Scientist: The target is an antitoxin VbhA domain-containing protein from Mesorhizobium, possibly just one domain of it.

Target sequence: MSVTDQALRYGILSAKELALLSRAFDTACRQRLVDDHSLEAEIIAEEIVAAYRHGVRSEDELIKAAGTSSHIG

Starting nanobody, numbered sequentially: QVQLQESGGGLVQPGGSLRLSCAASGSTSSISSMGWYRQVPGKERELVATIFSDGGLQFADSARGRFTISRGNAKNTVYLQMNNLKPEDTAVYYCWSSLSRFSGAITWGQGTQVTVSS

Co-folded model of the target and the binder:
């Protein structure tokens, strides 16, 4: 499921904010060399959407937030 | 790259119906979800309806119960059936698509005008 689809399902409906989340996701995956079929990509998407819901609005901070939950368990 | 072309807009009286179509061309295998936003001049674009890649549907409250959304057999076309139209539905309607998880990017059509007036 794309980051855009996840954001829509969580109620993020603004076209501008969807584009922001999409750019952050693309950058985060590229910087981390994450495969598009991987669980890591899905986790990155979830982390970006969650950060947005918690008030993060900067593209750079959204990208960074995707790395904060790399610890499993 | 994906290009979207809307059609079916026009002038209709209150209570009437219109069916909007959106045809995708280009790298259409990368399309995930499709849907419609609309925009009144001076306001932000607002969601109307989405059909997700798994077939799930999402509607704005203003559209629920009056509009339906469907996808063509090849998944490159989306339709918006608008019934019981009201003057408040007057707007430019934009088709959009989300791309595969690689880009996460959104593609927009050129827009089609819907005018509901007596």
């Amino acid at each position: 499921m794309s980051v855009t689809d996840q954001a829509l399902r969580y109620g993020i409906l603004s076209a501008k904010e969807l584009a922001l989340l999409s750019r952050a996701f693309d950058t985060a995956c590229r910087q981390r060399l994450v495969d598009d079929h991987s669980l890591e990509a899905e986790i990155i998407a979830e982390e970006i959407v969650a950060a947005y819901r918690h008030g993060v609005r900067s593209e750079d901070e959204l990208i960074k937030a995707a790395g904060t939950s790399s610890h499993i368990g | 790259q994906v290009q979207l072309q809307e059609s079916g807009g026009g002038l209709v009286q209150p209570g009437g119906s219109l069916r909007l179509s959106c045809a995708a061309s280009g790298s259409t295998s990368s399309i995930s979800s499709m849907g419609w936003y609309r925009q009144v001049p001076g306001k932000e674009r607002e969601l109307v309806a989405t059909i997700f890649s798994d077939g799930g549907l999402q509607f704005a409250d203003s559209a629920r119960g009056r509009f339906t959304i469907s996808r063509g057999n090849a998944k490159n076309t989306v339709y918006l059936q608008m019934n019981n139209l009201k003057p408040e539905d007057t707007a430019v309607y934009y088709c959009w698509s989300s791309l595969s998880r690689f880009s996460g990017a959104i593609t927009w059509g050129q827009g089609t005008q819907v005018t509901v007036s007596s």

Colleague: All structures and outcomes here are model predictions, and none has been checked by experiment.

Scientist: The first step is S53F, in the binder's CDR2. What happens?

Colleague: It is predicted to be tolerated. Serine only grazes target D5, and the much larger ring merely brushes M1 and D5, so it adds little. The starting design remains the parent sequence.

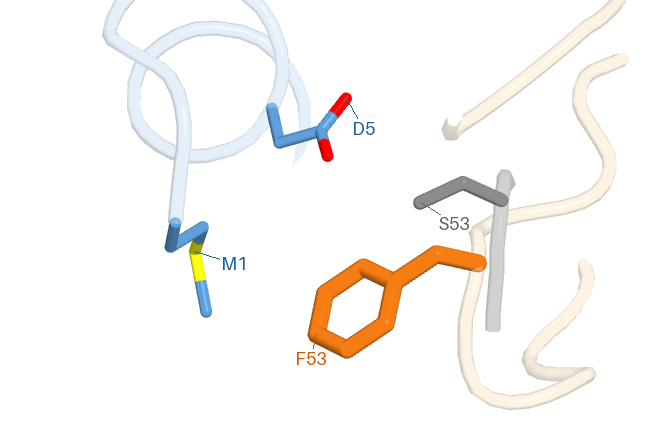
S53F near target M1 and D5, with the old side chain gray, the new one orange and target residues blue. Each close-up shows one of several predicted models, with close polar atoms joined by dashes; the text follows the consensus of the predictions, so the two can differ.

Scientist: What about F102L, in CDR3?

Colleague: That change is predicted to be advantageous and enters the parent sequence. Phenylalanine only skims target D26 and D36. Leucine nestles against F25, A41 and E42, and its backbone hydrogen-bonds to that of V3. Binder S98 loses its bond to target D5, but the smaller side chain seems to seat the loop better.

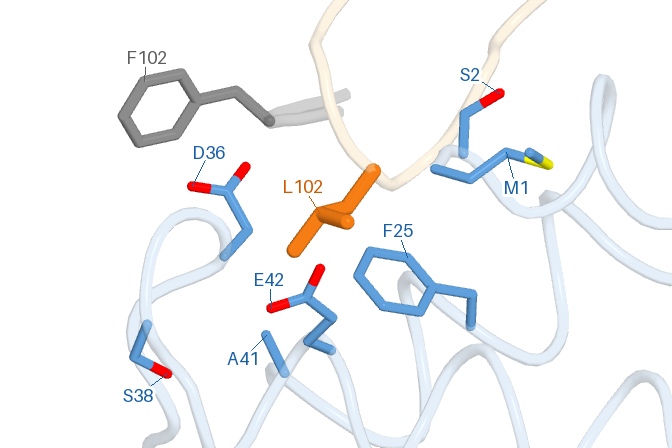
F102L, with the old binder laid onto the new pose, near target F25, A41 and E42.

Scientist: And S33L, in CDR1?

Colleague: It is predicted to be advantageous, so we keep it. Binder S32 and S33 both give up hydrogen bonds to target D5, and leucine lies against that residue instead. Exposed hydrogen bonds compete with water, so covering the surface may be worth more here.

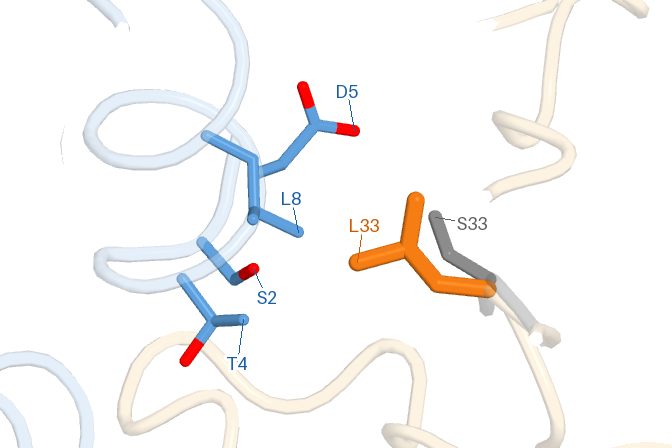
S33L beside target T4, D5 and L8.

Scientist: How does G104I fare, in CDR3?

Colleague: It is predicted to be severely damaging. The glycine backbone hydrogen-bonds to target T4, while with isoleucine the binder has no reliable placement, so its contacts can't be read. A branched side chain plausibly has no room where the loop comes this close. The parent sequence stands.

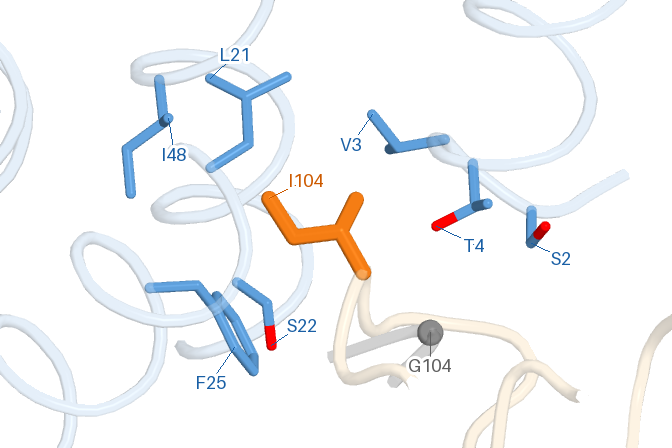
G104I among target V3, T4, S22 and F25.

Scientist: Suppose we combine S98T and G104H, both in CDR3.

Colleague: The pair is predicted to be very damaging and is dropped. Threonine firms up a faint contact with target T4. Histidine presses against S2, V3 and F25, its backbone bonding to S22 instead of T4, while binder L102 loses its hold on target V3, F25 and A41. Given the previous step, I suspect the loss of glycine, though the changes aren't separated.

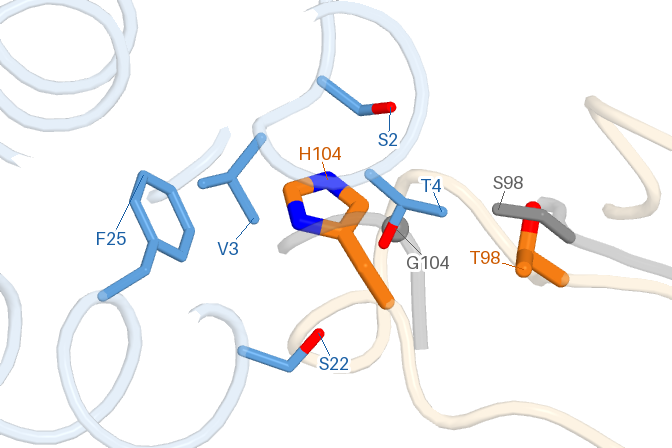
S98T/G104H near target S2, V3, T4, S22 and F25.

Scientist: What if L102F brings the ring back?

Colleague: That is predicted to be damaging, so leucine stays. Phenylalanine retains leucine's partners and adds target H37, while binder I106 slips off target T4. The contacts don't explain the decline well, though a rigid ring may fit this site less comfortably.

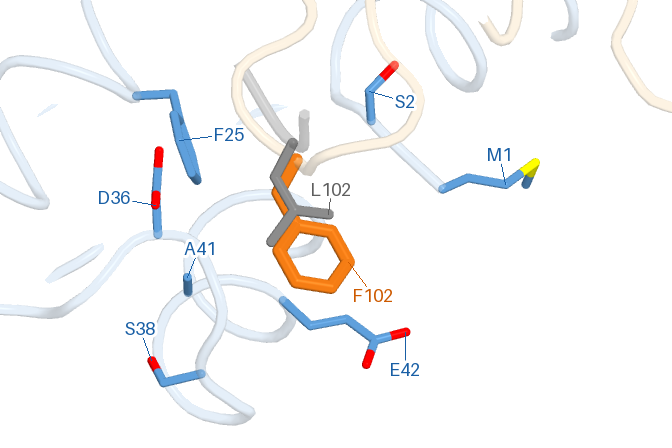
L102F beside target F25, A41 and E42.

Scientist: What comes of S98N/R101E?

Colleague: Together they are predicted to be strongly damaging, and neither is kept. Asparagine loses serine's light contact with target S2 and T4. Glutamate forfeits arginine's salt bridge to target D36 and bonds through its backbone to S2, while binder L102 shifts from target A41 and E42 toward D36 and H37. Charge reversal beside an acidic patch could be responsible, but so could the asparagine.

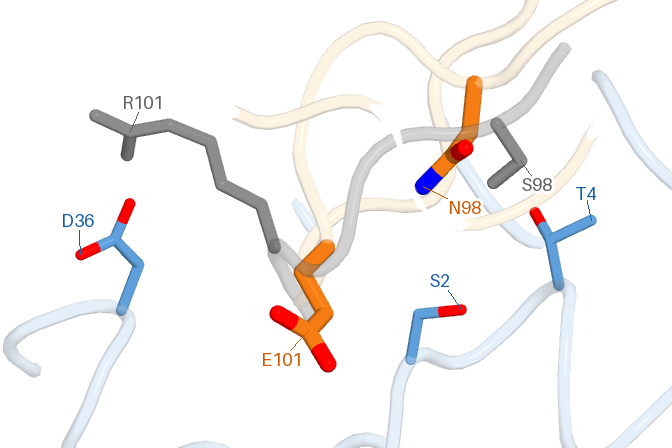
S98N/R101E near target S2, T4 and D36.

Scientist: And G56D, in CDR2?

Colleague: This one is predicted to be tolerated. Glycine has no lasting contact, and aspartate forms a salt bridge with target R9. Binder D54 already pairs with that arginine, which may be why another acid adds so little. The parent sequence is unchanged.

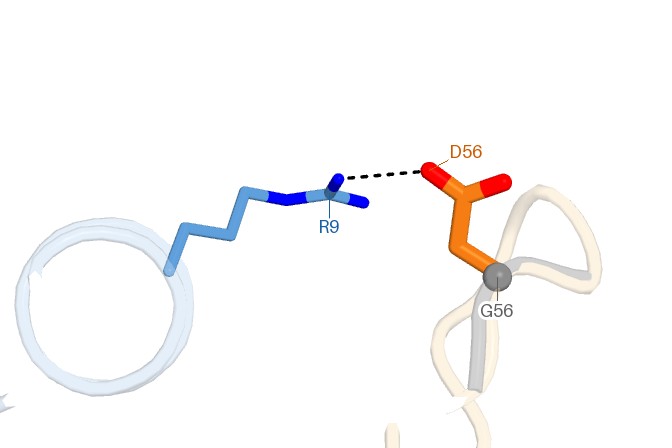
G56D beside target R9.

Scientist: Staying in CDR2, what does F52P do?

Colleague: It is predicted to be highly damaging, so phenylalanine remains. The ring lies across target D5, L8 and R9, and proline holds none of them. Binder D54 also loses its salt bridge to target R9. Proline removes a broad hydrophobic face and may distort the loop as well.

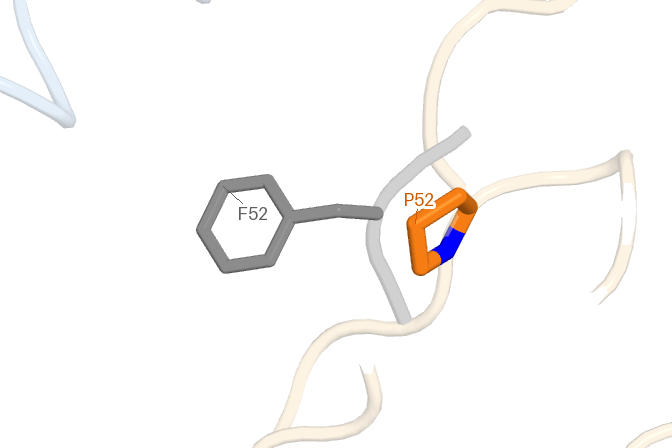
F52P, with the old binder laid onto the new pose and no target residue close enough to draw.

Scientist: How about L33T/D54Y?

Colleague: The combination is predicted to be damaging and is set aside. Threonine trades leucine's packing against target D5 for a hydrogen bond, resembling the original serine. Tyrosine replaces the salt bridge to target R9 with a glancing contact. Either loss could matter.

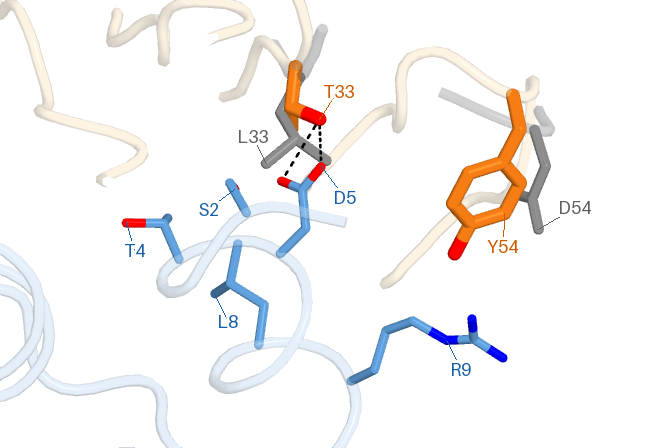
L33T/D54Y near target D5 and R9.

Scientist: What happens with G56D/S98T?

Colleague: This pair is predicted to be advantageous, and both changes join the parent sequence. Aspartate again bridges to target R9, and threonine's extra methyl group lets it rest against target T4, which serine only grazes. G56D alone is neutral, so threonine probably supplies the gain, by itself or with the aspartate. That also points to histidine as the trouble in S98T/G104H.

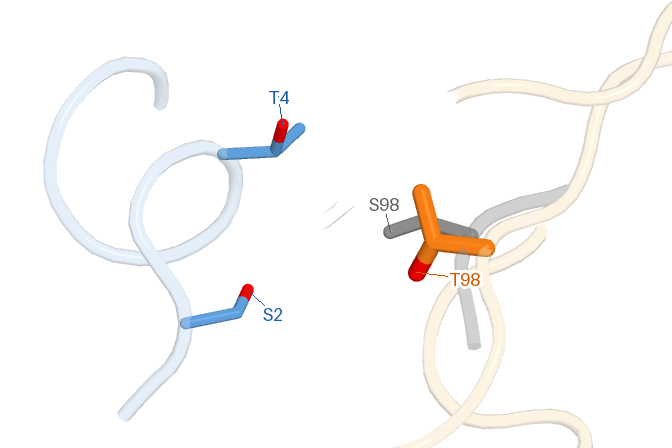
S98T beside target S2 and T4.

Scientist: And F52L together with A105F?

Colleague: They are predicted to be severely damaging, and we keep neither. Leucine still reaches target L8 and R9 but misses D5. At binder position 105, alanine's slight contact with target S22 goes, and the ring finds no stable partner. Binder L102 and G104 also lose their backbone bonds to target V3 and T4. CDR3 appears dislodged, though I can't assign that to one change.

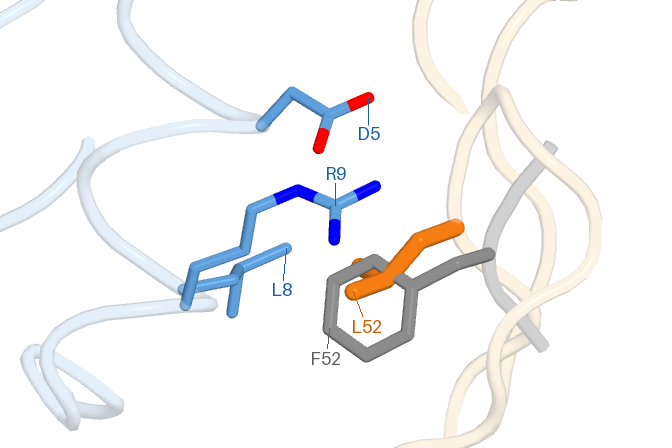
F52L beside target D5, L8 and R9.

Scientist: What does S32R/L102K bring?

Colleague: It is predicted to be advantageous and becomes the parent sequence. Neither serine nor arginine at binder position 32 holds a contact. Lysine preserves leucine's backbone bond to target V3 and its packing against F25, A41 and E42, and adds hydrogen bonding with D36. Binder R101 also gains a salt bridge to target D26. Lysine's long carbon chain and charged tip seem suited to this partly nonpolar, partly acidic site, although its contribution isn't isolated.

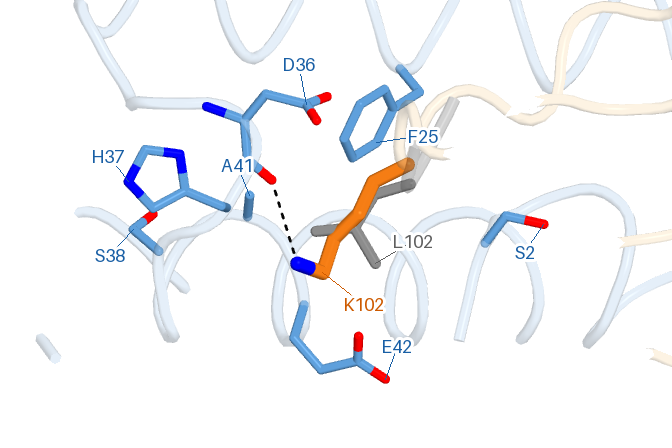
L102K among target F25, D36, A41 and E42.

Scientist: Next is R101W/I106L, in CDR3.

Colleague: That is predicted to be very damaging, so the parent sequence stays. Tryptophan leans against target H37 but cannot replace the salt bridge to D26, and binder K102 loses its bonds to target D36. Leucine skims target T4 and L18 just as isoleucine does, making the lost arginine the likelier cause.

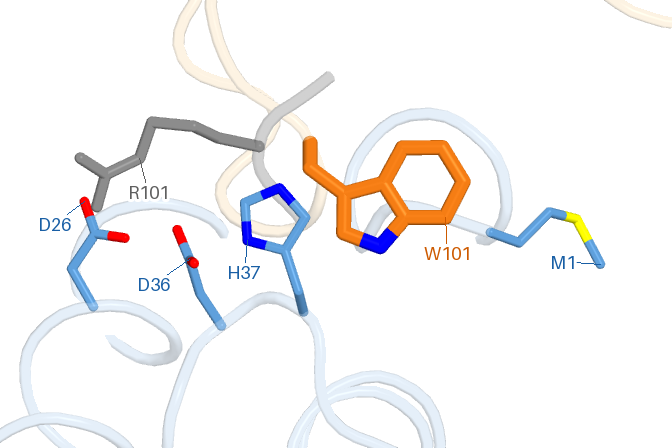
R101W near target D26, D36 and H37.

Scientist: How does G104D/A105V turn out?

Colleague: It is predicted to be strongly damaging and is discarded. Aspartate makes hydrogen bonds to target V3, T4 and S22, while valine loses alanine's faint contacts with T4 and S22. Meanwhile binder R101 parts from target D26, and binder K102 loses its V3 bond and F25 contact. As with histidine, a side chain at 104 seems to make contacts at its neighbours' expense, though valine may contribute.

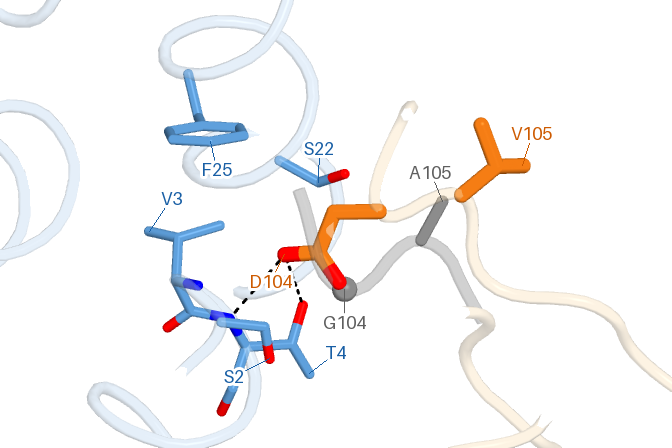
G104D/A105V near target V3, T4, S22 and F25.

Scientist: Back in CDR1, what about L33F?

Colleague: The change is predicted to be highly damaging, and leucine is retained. The ring spreads beyond target D5 to T4 and L8, but binder F52 loses contact with D5, and binder K102 loses its bond to the backbone of target D36. The extra bulk probably crowds the interface.

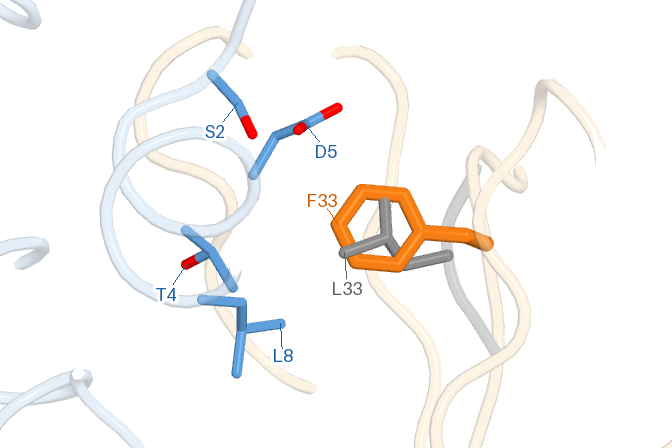
L33F beside target T4, D5 and L8.

Scientist: And K102Y?

Colleague: It is predicted to be severely damaging, so lysine stays. Tyrosine keeps the backbone bond to target V3 and the packing, even adding H37, but the bonds to D36 vanish, as does the salt bridge from binder R101 to target D26. New polar contacts elsewhere don't compensate. Alongside phenylalanine, this suggests the site prefers a flexible chain to a ring.

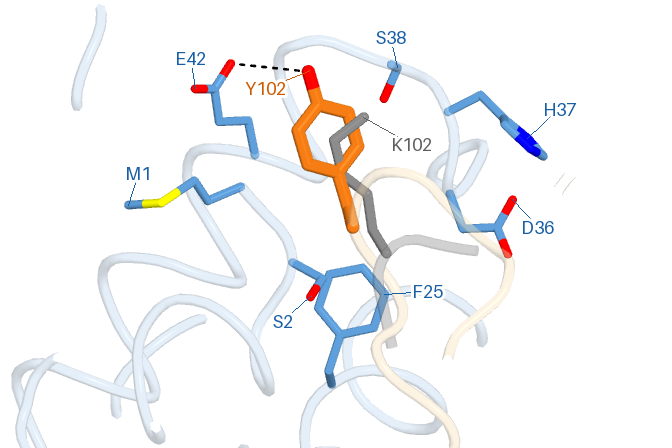
K102Y among target F25, D36, H37 and E42.

Scientist: What if D56N removes that charge in CDR2?

Colleague: It is predicted to be tolerated, leaving the parent sequence as it is. The salt bridge to target R9 fades to a light touch, while framework residue E44 gains one to target K16. Either that compensates, or the original bridge is worth little.

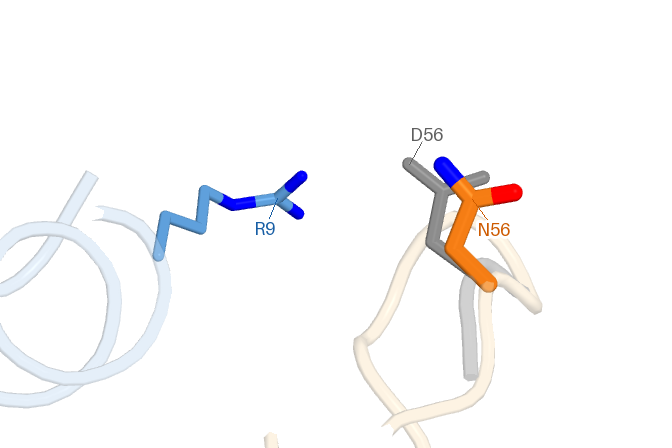
D56N beside target R9.

Scientist: And D56T?

Colleague: This too is predicted to be tolerated, and aspartate stays. Threonine only brushes target R9, and no new contact appears elsewhere, which supports the idea that this salt bridge is dispensable.

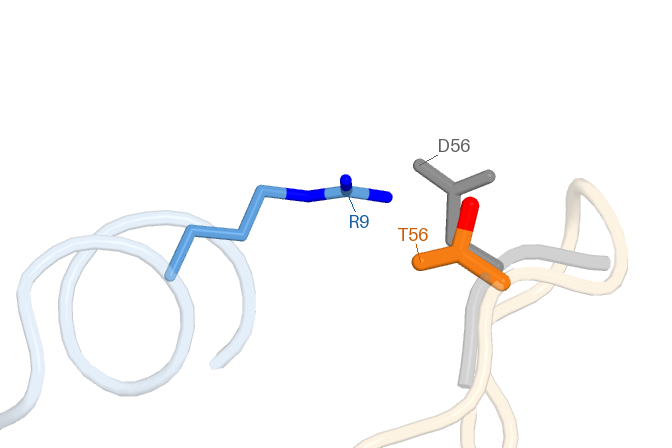
D56T beside target R9.

Scientist: Which design comes out best overall?

Colleague: The one carrying S32R/S33L/G56D/S98T/F102K. It is predicted to be far better than the start, with a confidently modelled interface.

Final sequence: QVQLQESGGGLVQPGGSLRLSCAASGSTSSIRLMGWYRQVPGKERELVATIFSDGDLQFADSARGRFTISRGNAKNTVYLQMNNLKPEDTAVYYCWSTLSRKSGAITWGQGTQVTVSS

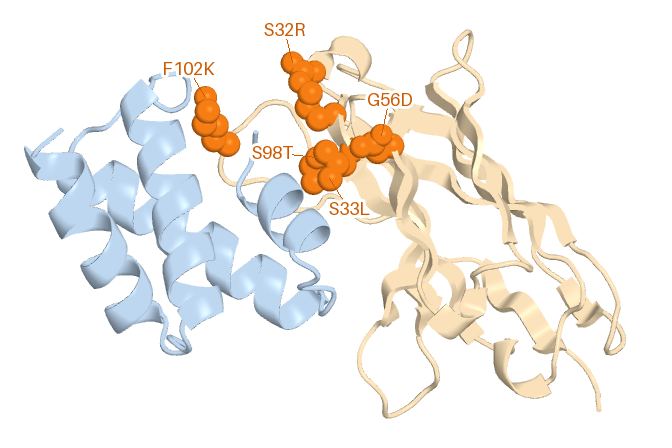
The whole final complex, with the target pale blue, the binder pale orange and side chains that differ from the start as orange spheres.

Scientist: So what does this target want from a binder?

Colleague: The predictions favor close, uncrowded packing along the target's first helix: binder T98 against T4, a medium aliphatic side chain at 33 against D5, and the F52 ring across D5, L8 and R9. Binder W96 and Q58 also meet target L8, while framework Y37, L47 and W108 cover target L13 and A15, though these positions are never varied. An acid at 54 pairs with target R9 and looks worth keeping, whereas the one at 56 appears optional.

In CDR3, they favor glycine at 104, with its backbone bonded to target T4, and a flexible residue at 102, lysine in the best design, lying against target F25, A41 and E42 and reaching D36. Arginine at 101 seems to suit the nearby acids, although it is only ever replaced in paired changes. The predictions argue against rings at 33 or 102, proline at 52, replacing G104, and any new contact that displaces the surrounding ones.